Interviewer: The target is a rhodanese-like domain-containing protein from an unclassified Thermopetrobacter, possibly just one domain of it: MLNFFSAPGSTMSARDAHAAAKSGDIILIDIRTPNEWAKTGVPEGAKAISASDPNFLARLNELTGGDQKKKIAVICATGGRSGQVSQALRQYGWENVIDVSEGVMGNMSAPGWARSGLPLAPFNG

The starting binder is a nanobody, numbered sequentially along its chain: DVQLQASGGGSVQAGGSLRLSCVASQNLSFFFDVGWYRQVPGSQRERVALIRGGRTSYAGSVEGRFTISRDNAKNSIYLQMNNLKPEDSAVYYCRASLFISYWGQGTQVTVSS

Designer: All structures and binding effects here come from prediction, with no laboratory measurement behind them.

Interviewer: What does the first trial, F30I, do?

Designer: Predicted affinity is about the same, so the starting design remains the running best. In the binder's CDR1, Phe30 rests against the target's Leu57, Ala88 and Tyr92. The smaller isoleucine loses Ala88 but keeps the other two, which suggests that this hydrophobic patch does not need a ring. Binder Arg55 also trades its hydrogen bond to target Gln91 for packing.

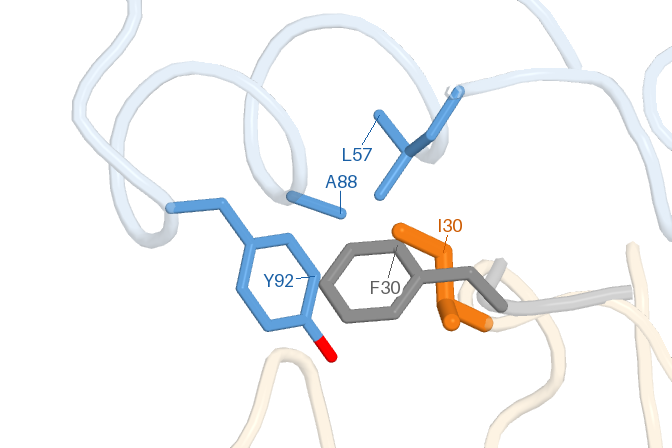
F30I beside target Leu57, Ala88 and Tyr92, with the old side chain gray, the new one orange and target residues blue. In every panel, a dashed line is a polar contact in that particular model; the discussion ignores those that don't recur across predictions.

Interviewer: And R52S, in CDR2?

Designer: It brings a large predicted loss. Binder Arg52 only grazes target Gln91, yet with serine the nanobody has no reliable placement. So faint a contact does not explain the drop.

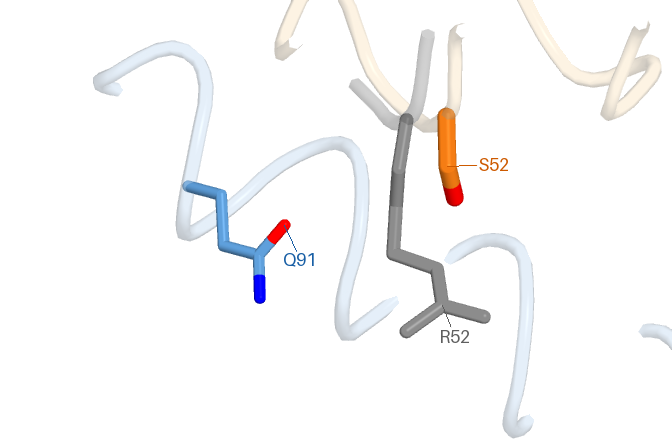
R52S near target Gln91.

Interviewer: What about D33T, R55S and S97T together?

Designer: They score below the running best. Binder Arg55 had a hydrogen bond to the backbone of target Gln91, while binder Ser97 bonded to target Gln84 through its backbone and Asp33 brushed it. None of the new residues keeps a steady contact. Binder Phe31 also loses its bond to Gln84, and Leu98 slips off target Ala51 and Gln84. No single replacement can be blamed.

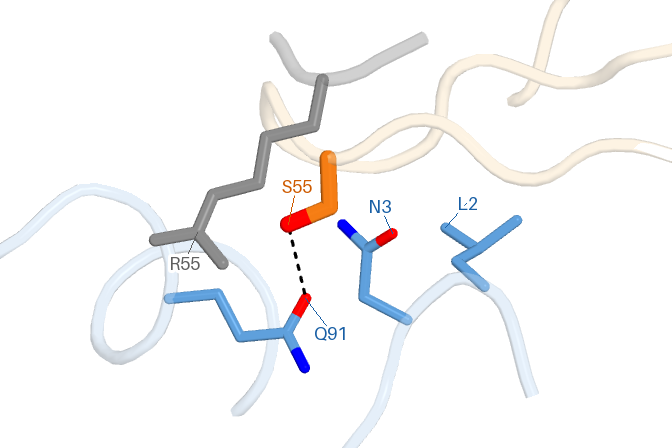
R55S with target Leu2, Asn3 and Gln91.

Interviewer: How do F30I, R52S and R55S combine?

Designer: The set is computed to be unfavorable. It alters a hydrophobic contact and removes both CDR2 arginines beside target Gln91, and the binding position becomes uncertain. The drop is smaller than with R52S alone, so these effects do not simply add.

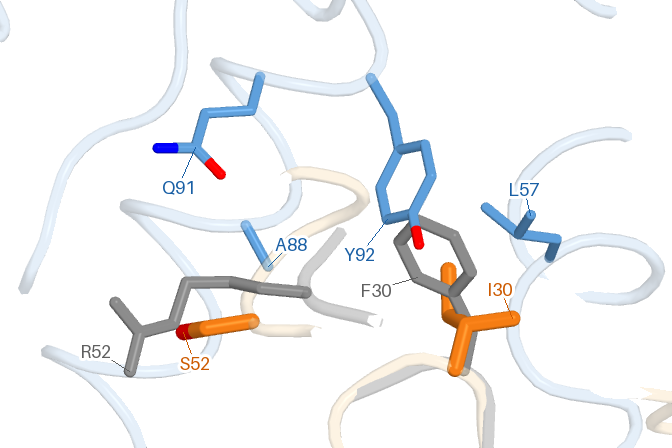
F30I and R52S with target Leu57, Ala88, Gln91 and Tyr92.

Interviewer: What happens with R52P?

Designer: Predicted affinity is far lower, and no convincing complex emerges. Proline restricts the backbone and could distort CDR2, but since serine also does badly here, rigidity need not be the cause.

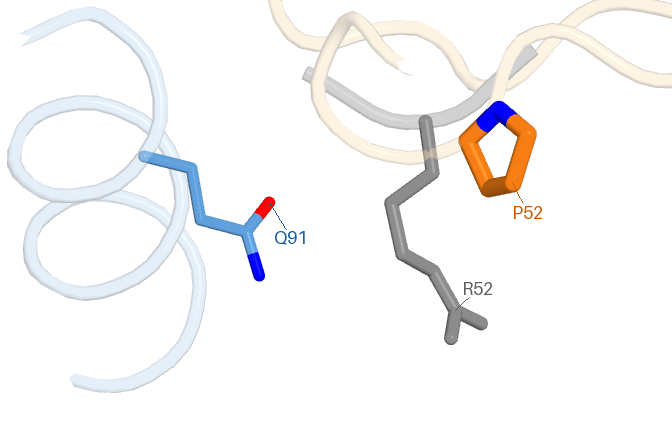
R52P near target Gln91.

Interviewer: And R55S by itself?

Designer: That scores far below the running best, with no dependable docking. Serine is probably too short to reach target Gln91 as the binder's arginine does. The hydrogen bond alone is an unlikely explanation, because it disappeared with F30I at no evident cost.

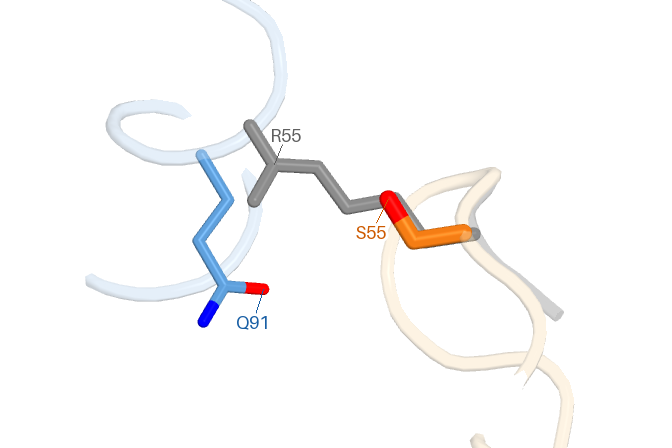
R55S near target Gln91.

Interviewer: In CDR3, how does L98H fare?

Designer: It is computed to be strongly unfavorable. Binder Leu98 nestles against target Ala51, Arg81 and Gln84, and with histidine the fit becomes uncertain. A flat, polar ring may be a poor substitute for leucine against alanine and the carbon stretches of those longer side chains.

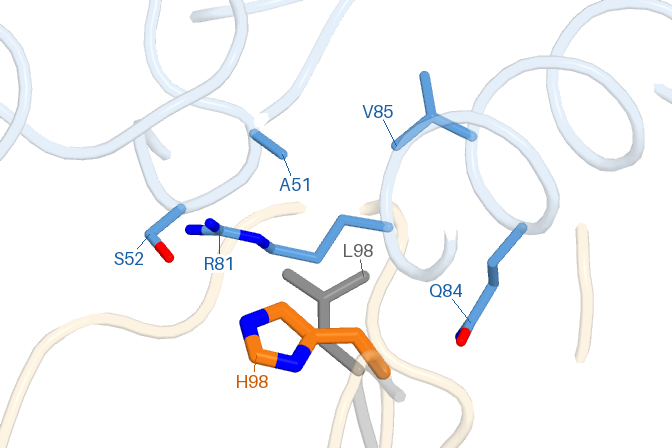
L98H laid onto the earlier design's pose, with target Ala51, Arg81 and Gln84.

Interviewer: What comes of S29T, F32S and F99L?

Designer: A predicted loss, with the nanobody's position unresolved. Binder Ser29 had a hydrogen bond to the backbone of target Ala51 and lay against Ser52, which binder Phe32 just skimmed. Binder Phe99 covered target Gly80 and Arg81 and bonded to Gln84 through its backbone. Any of the three replacements could be responsible.

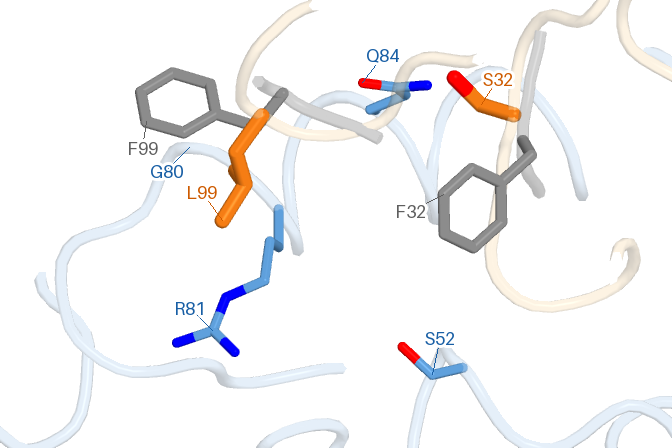
F99L and F32S laid onto the earlier design's pose, with target Ser52, Gly80, Arg81 and Gln84.

Interviewer: What does S29L do?

Designer: Predicted affinity falls steeply, and the model cannot place the binder with confidence. Leucine has no hydroxyl to offer the backbone of target Ala51, and its bulk may crowd the loop around target Ser52.

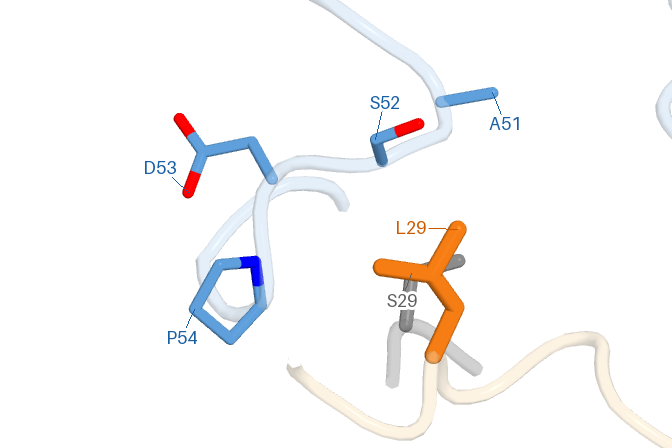
S29L beside target Ala51, Ser52, Asp53 and Pro54.

Interviewer: And reversing a charge with R52E?

Designer: It scores level with the running best, which stays. Glutamate grazes target Gln91 as arginine did, while binder Arg55 loses its hydrogen bond there. Positive charge therefore seems unnecessary at binder position 52. A long polar side chain may help in this design, though the contacts do not show how.

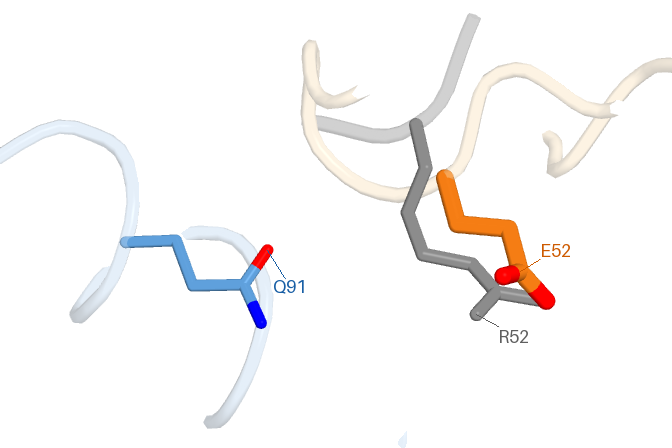
R52E near target Gln91.

Interviewer: How about S29W, F31L and L98Y?

Designer: Together they give a large predicted loss and no trustworthy arrangement. Binder Phe31 normally sits among target Ala51, Phe56, Val85, Ala88 and Leu89. Leucine may underfill that hydrophobic pocket, while tryptophan and tyrosine add bulk beside it, but the effects cannot be separated.

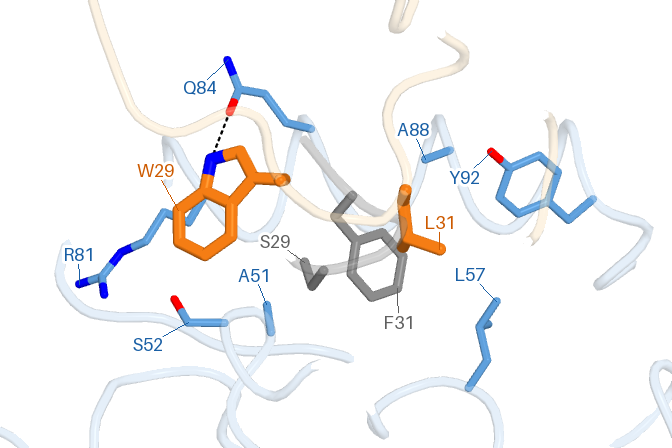
F31L and S29W with target Ala51, Ser52, Gln84 and Ala88.

Interviewer: What about L98A?

Designer: This scores far below the running best, again without a settled pose. A methyl group probably cannot span target Ala51, Arg81 and Gln84. Taken with histidine, it suggests that this site needs both size and nonpolar shape.

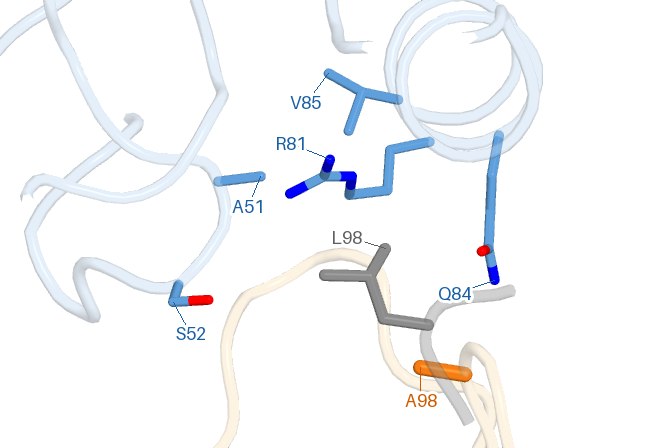
L98A with target Ala51, Arg81 and Gln84.

Interviewer: And F30I, R52S and G54L together?

Designer: They bring a predicted gain, and all three enter the running best. Binder Gly54 had no steady contact, whereas Leu54 leans on target Tyr92 and forms a backbone hydrogen bond to Gln91. Binder Ile30 holds target Leu57 and Tyr92, binder Ser52 skims Gln91, and Arg55 loses its hydrogen bond. The new leucine contacts may be why serine is now tolerated, but G54L is not tried alone.

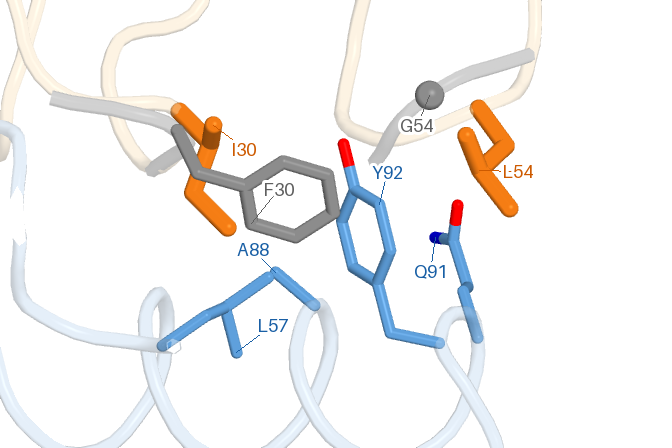
F30I and G54L with target Leu57, Ala88, Gln91 and Tyr92.

Interviewer: On that design, what does F31P do?

Designer: Predicted affinity is much lower, and the binding mode becomes unclear. Proline removes the ring that fills the pocket around target Phe56, Val85 and Leu89. It also constrains the backbone and lacks an amide hydrogen, which could disrupt this position's bond to target Gln84.

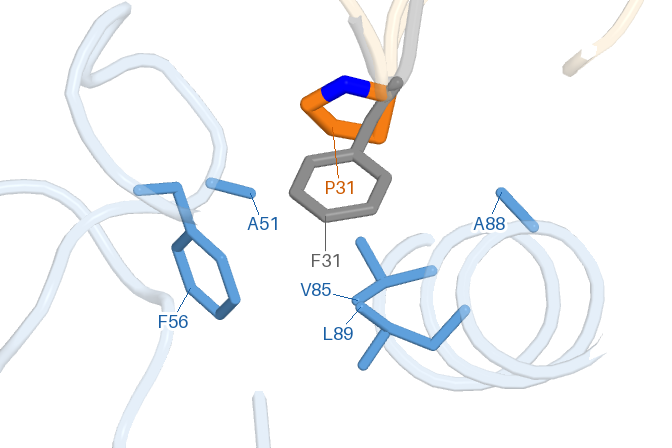
F31P laid onto the earlier design's pose, with target Ala51, Phe56, Val85, Ala88 and Leu89.

Interviewer: What if I30F restores the original residue?

Designer: That is computed to be unfavorable, even though phenylalanine regains target Ala88 while keeping Leu57 and Tyr92. Isoleucine thus contributes in this setting, despite being neutral earlier. Perhaps it shares Tyr92 more comfortably with binder Leu54.

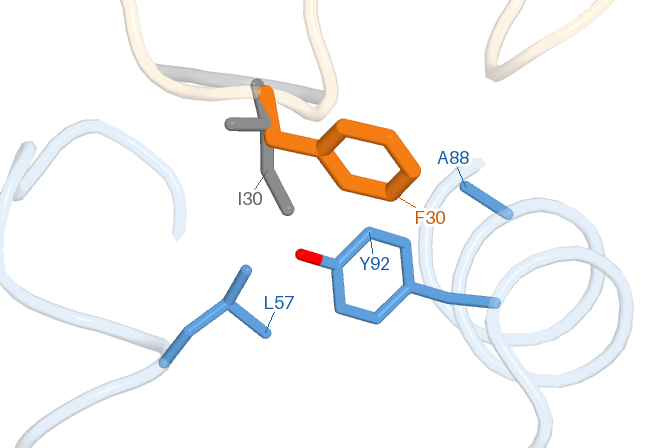
I30F beside target Leu57, Ala88 and Tyr92.

Interviewer: How does N27V in CDR1 fare?

Designer: It scores above the running best and is carried forward. Both asparagine and valine lie against target Pro54. Valine's nonpolar side chain plausibly suits the proline ring better than an amide does.

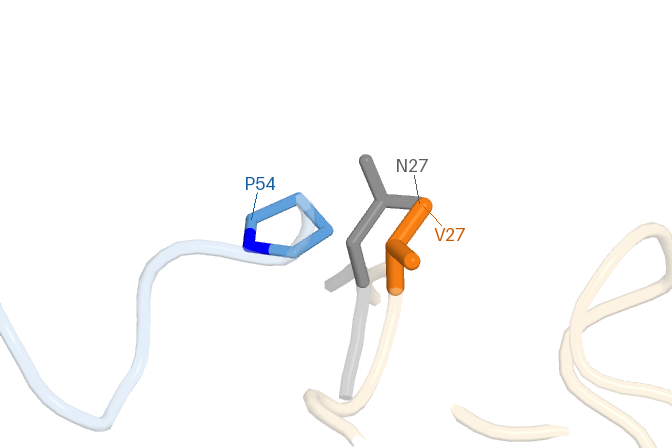
N27V beside target Pro54.

Interviewer: And I30F with that valine in place?

Designer: It is again a predicted loss, so isoleucine stays. The extra contact with target Ala88 returns, showing that touching more residues need not improve a design.

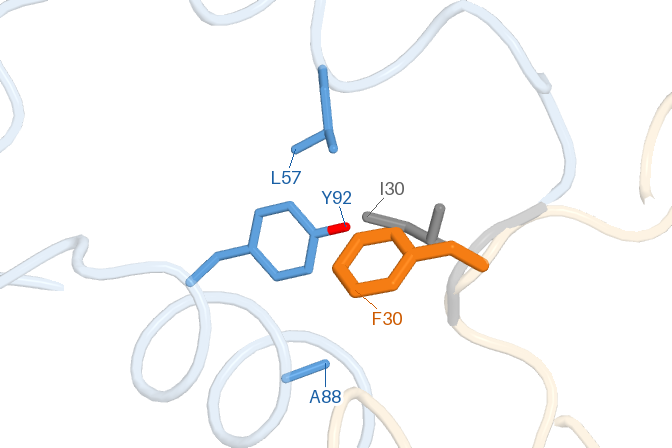
I30F with target Leu57, Ala88 and Tyr92.

Interviewer: What about L98Y alone?

Designer: It is computed to be very unfavorable, leaving no well-defined complex. Tyrosine may be too bulky for the space beside target Ala51, Arg81 and Gln84. Smaller, larger and more polar residues have now all scored below leucine.

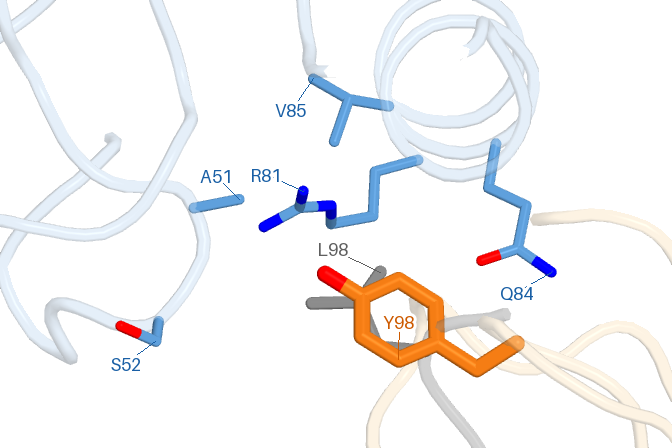
L98Y with target Ala51, Arg81 and Gln84.

Interviewer: And F99A?

Designer: Predicted affinity is higher, so it joins the running best. By now binder Phe99 lies against target Gly80 but no longer Arg81. Alanine touches both and keeps the backbone hydrogen bond to target Gln84. Removing the ring may let CDR3 settle closer.

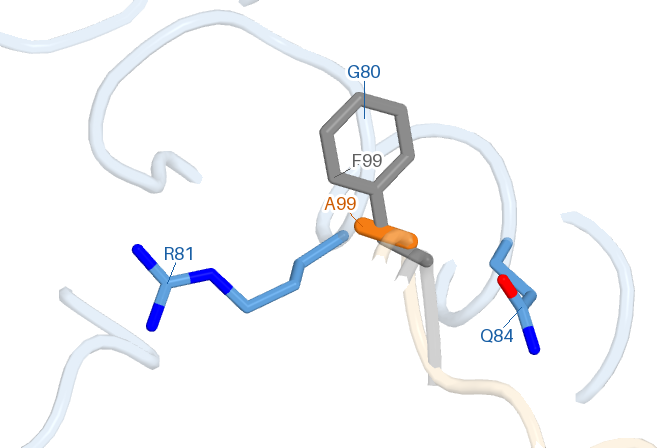
F99A beside target Gly80, Arg81 and Gln84.

Interviewer: Which design is best overall?

Designer: The one carrying N27V, F30I, R52S, G54L and F99A. It scores far above the start and has a confidently predicted interface.

Its sequence is: DVQLQASGGGSVQAGGSLRLSCVASQVLSIFFDVGWYRQVPGSQRERVALISGLRTSYAGSVEGRFTISRDNAKNSIYLQMNNLKPEDSAVYYCRASLAISYWGQGTQVTVSS

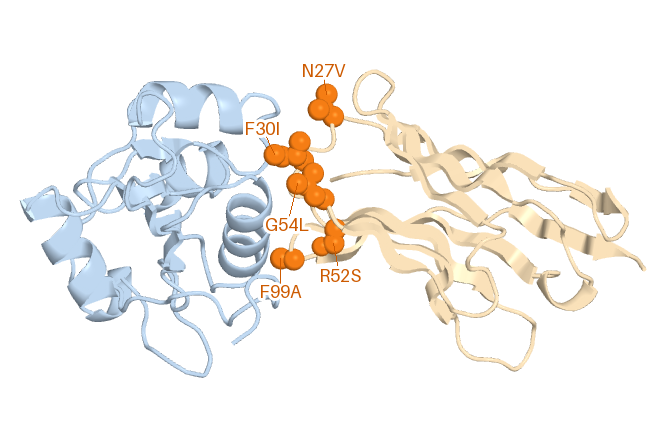
The final complex, with the target pale blue, the binder pale orange and side chains that differ from the start as orange spheres.

Interviewer: What does this target want from a binder?

Designer: The predictions favor keeping binder Phe31 in the hydrophobic pocket, Leu98 against target Ala51, Arg81 and Gln84, and a small, hydrogen-bonding Ser29 at the backbone of target Ala51. Target Gln84 bonds to the binder's backbone at positions 31, 97 and 99, so those loop shapes appear worth preserving.

Around that core, they favor modest nonpolar side chains on the binder: Val27 on target Pro54, Ile30 with Leu54 around target Tyr92, and Ala99 by target Gly80 and Arg81. Binder Arg55 keeps a long side chain against target Gln91.

They disfavor bulk at binder position 29, proline at 31 or 52, serine at 55, and alanine, histidine or tyrosine at 98. Serine at 52 is tolerated only in the designs that also have leucine at 54, so a replacement has to be judged together with its neighbors.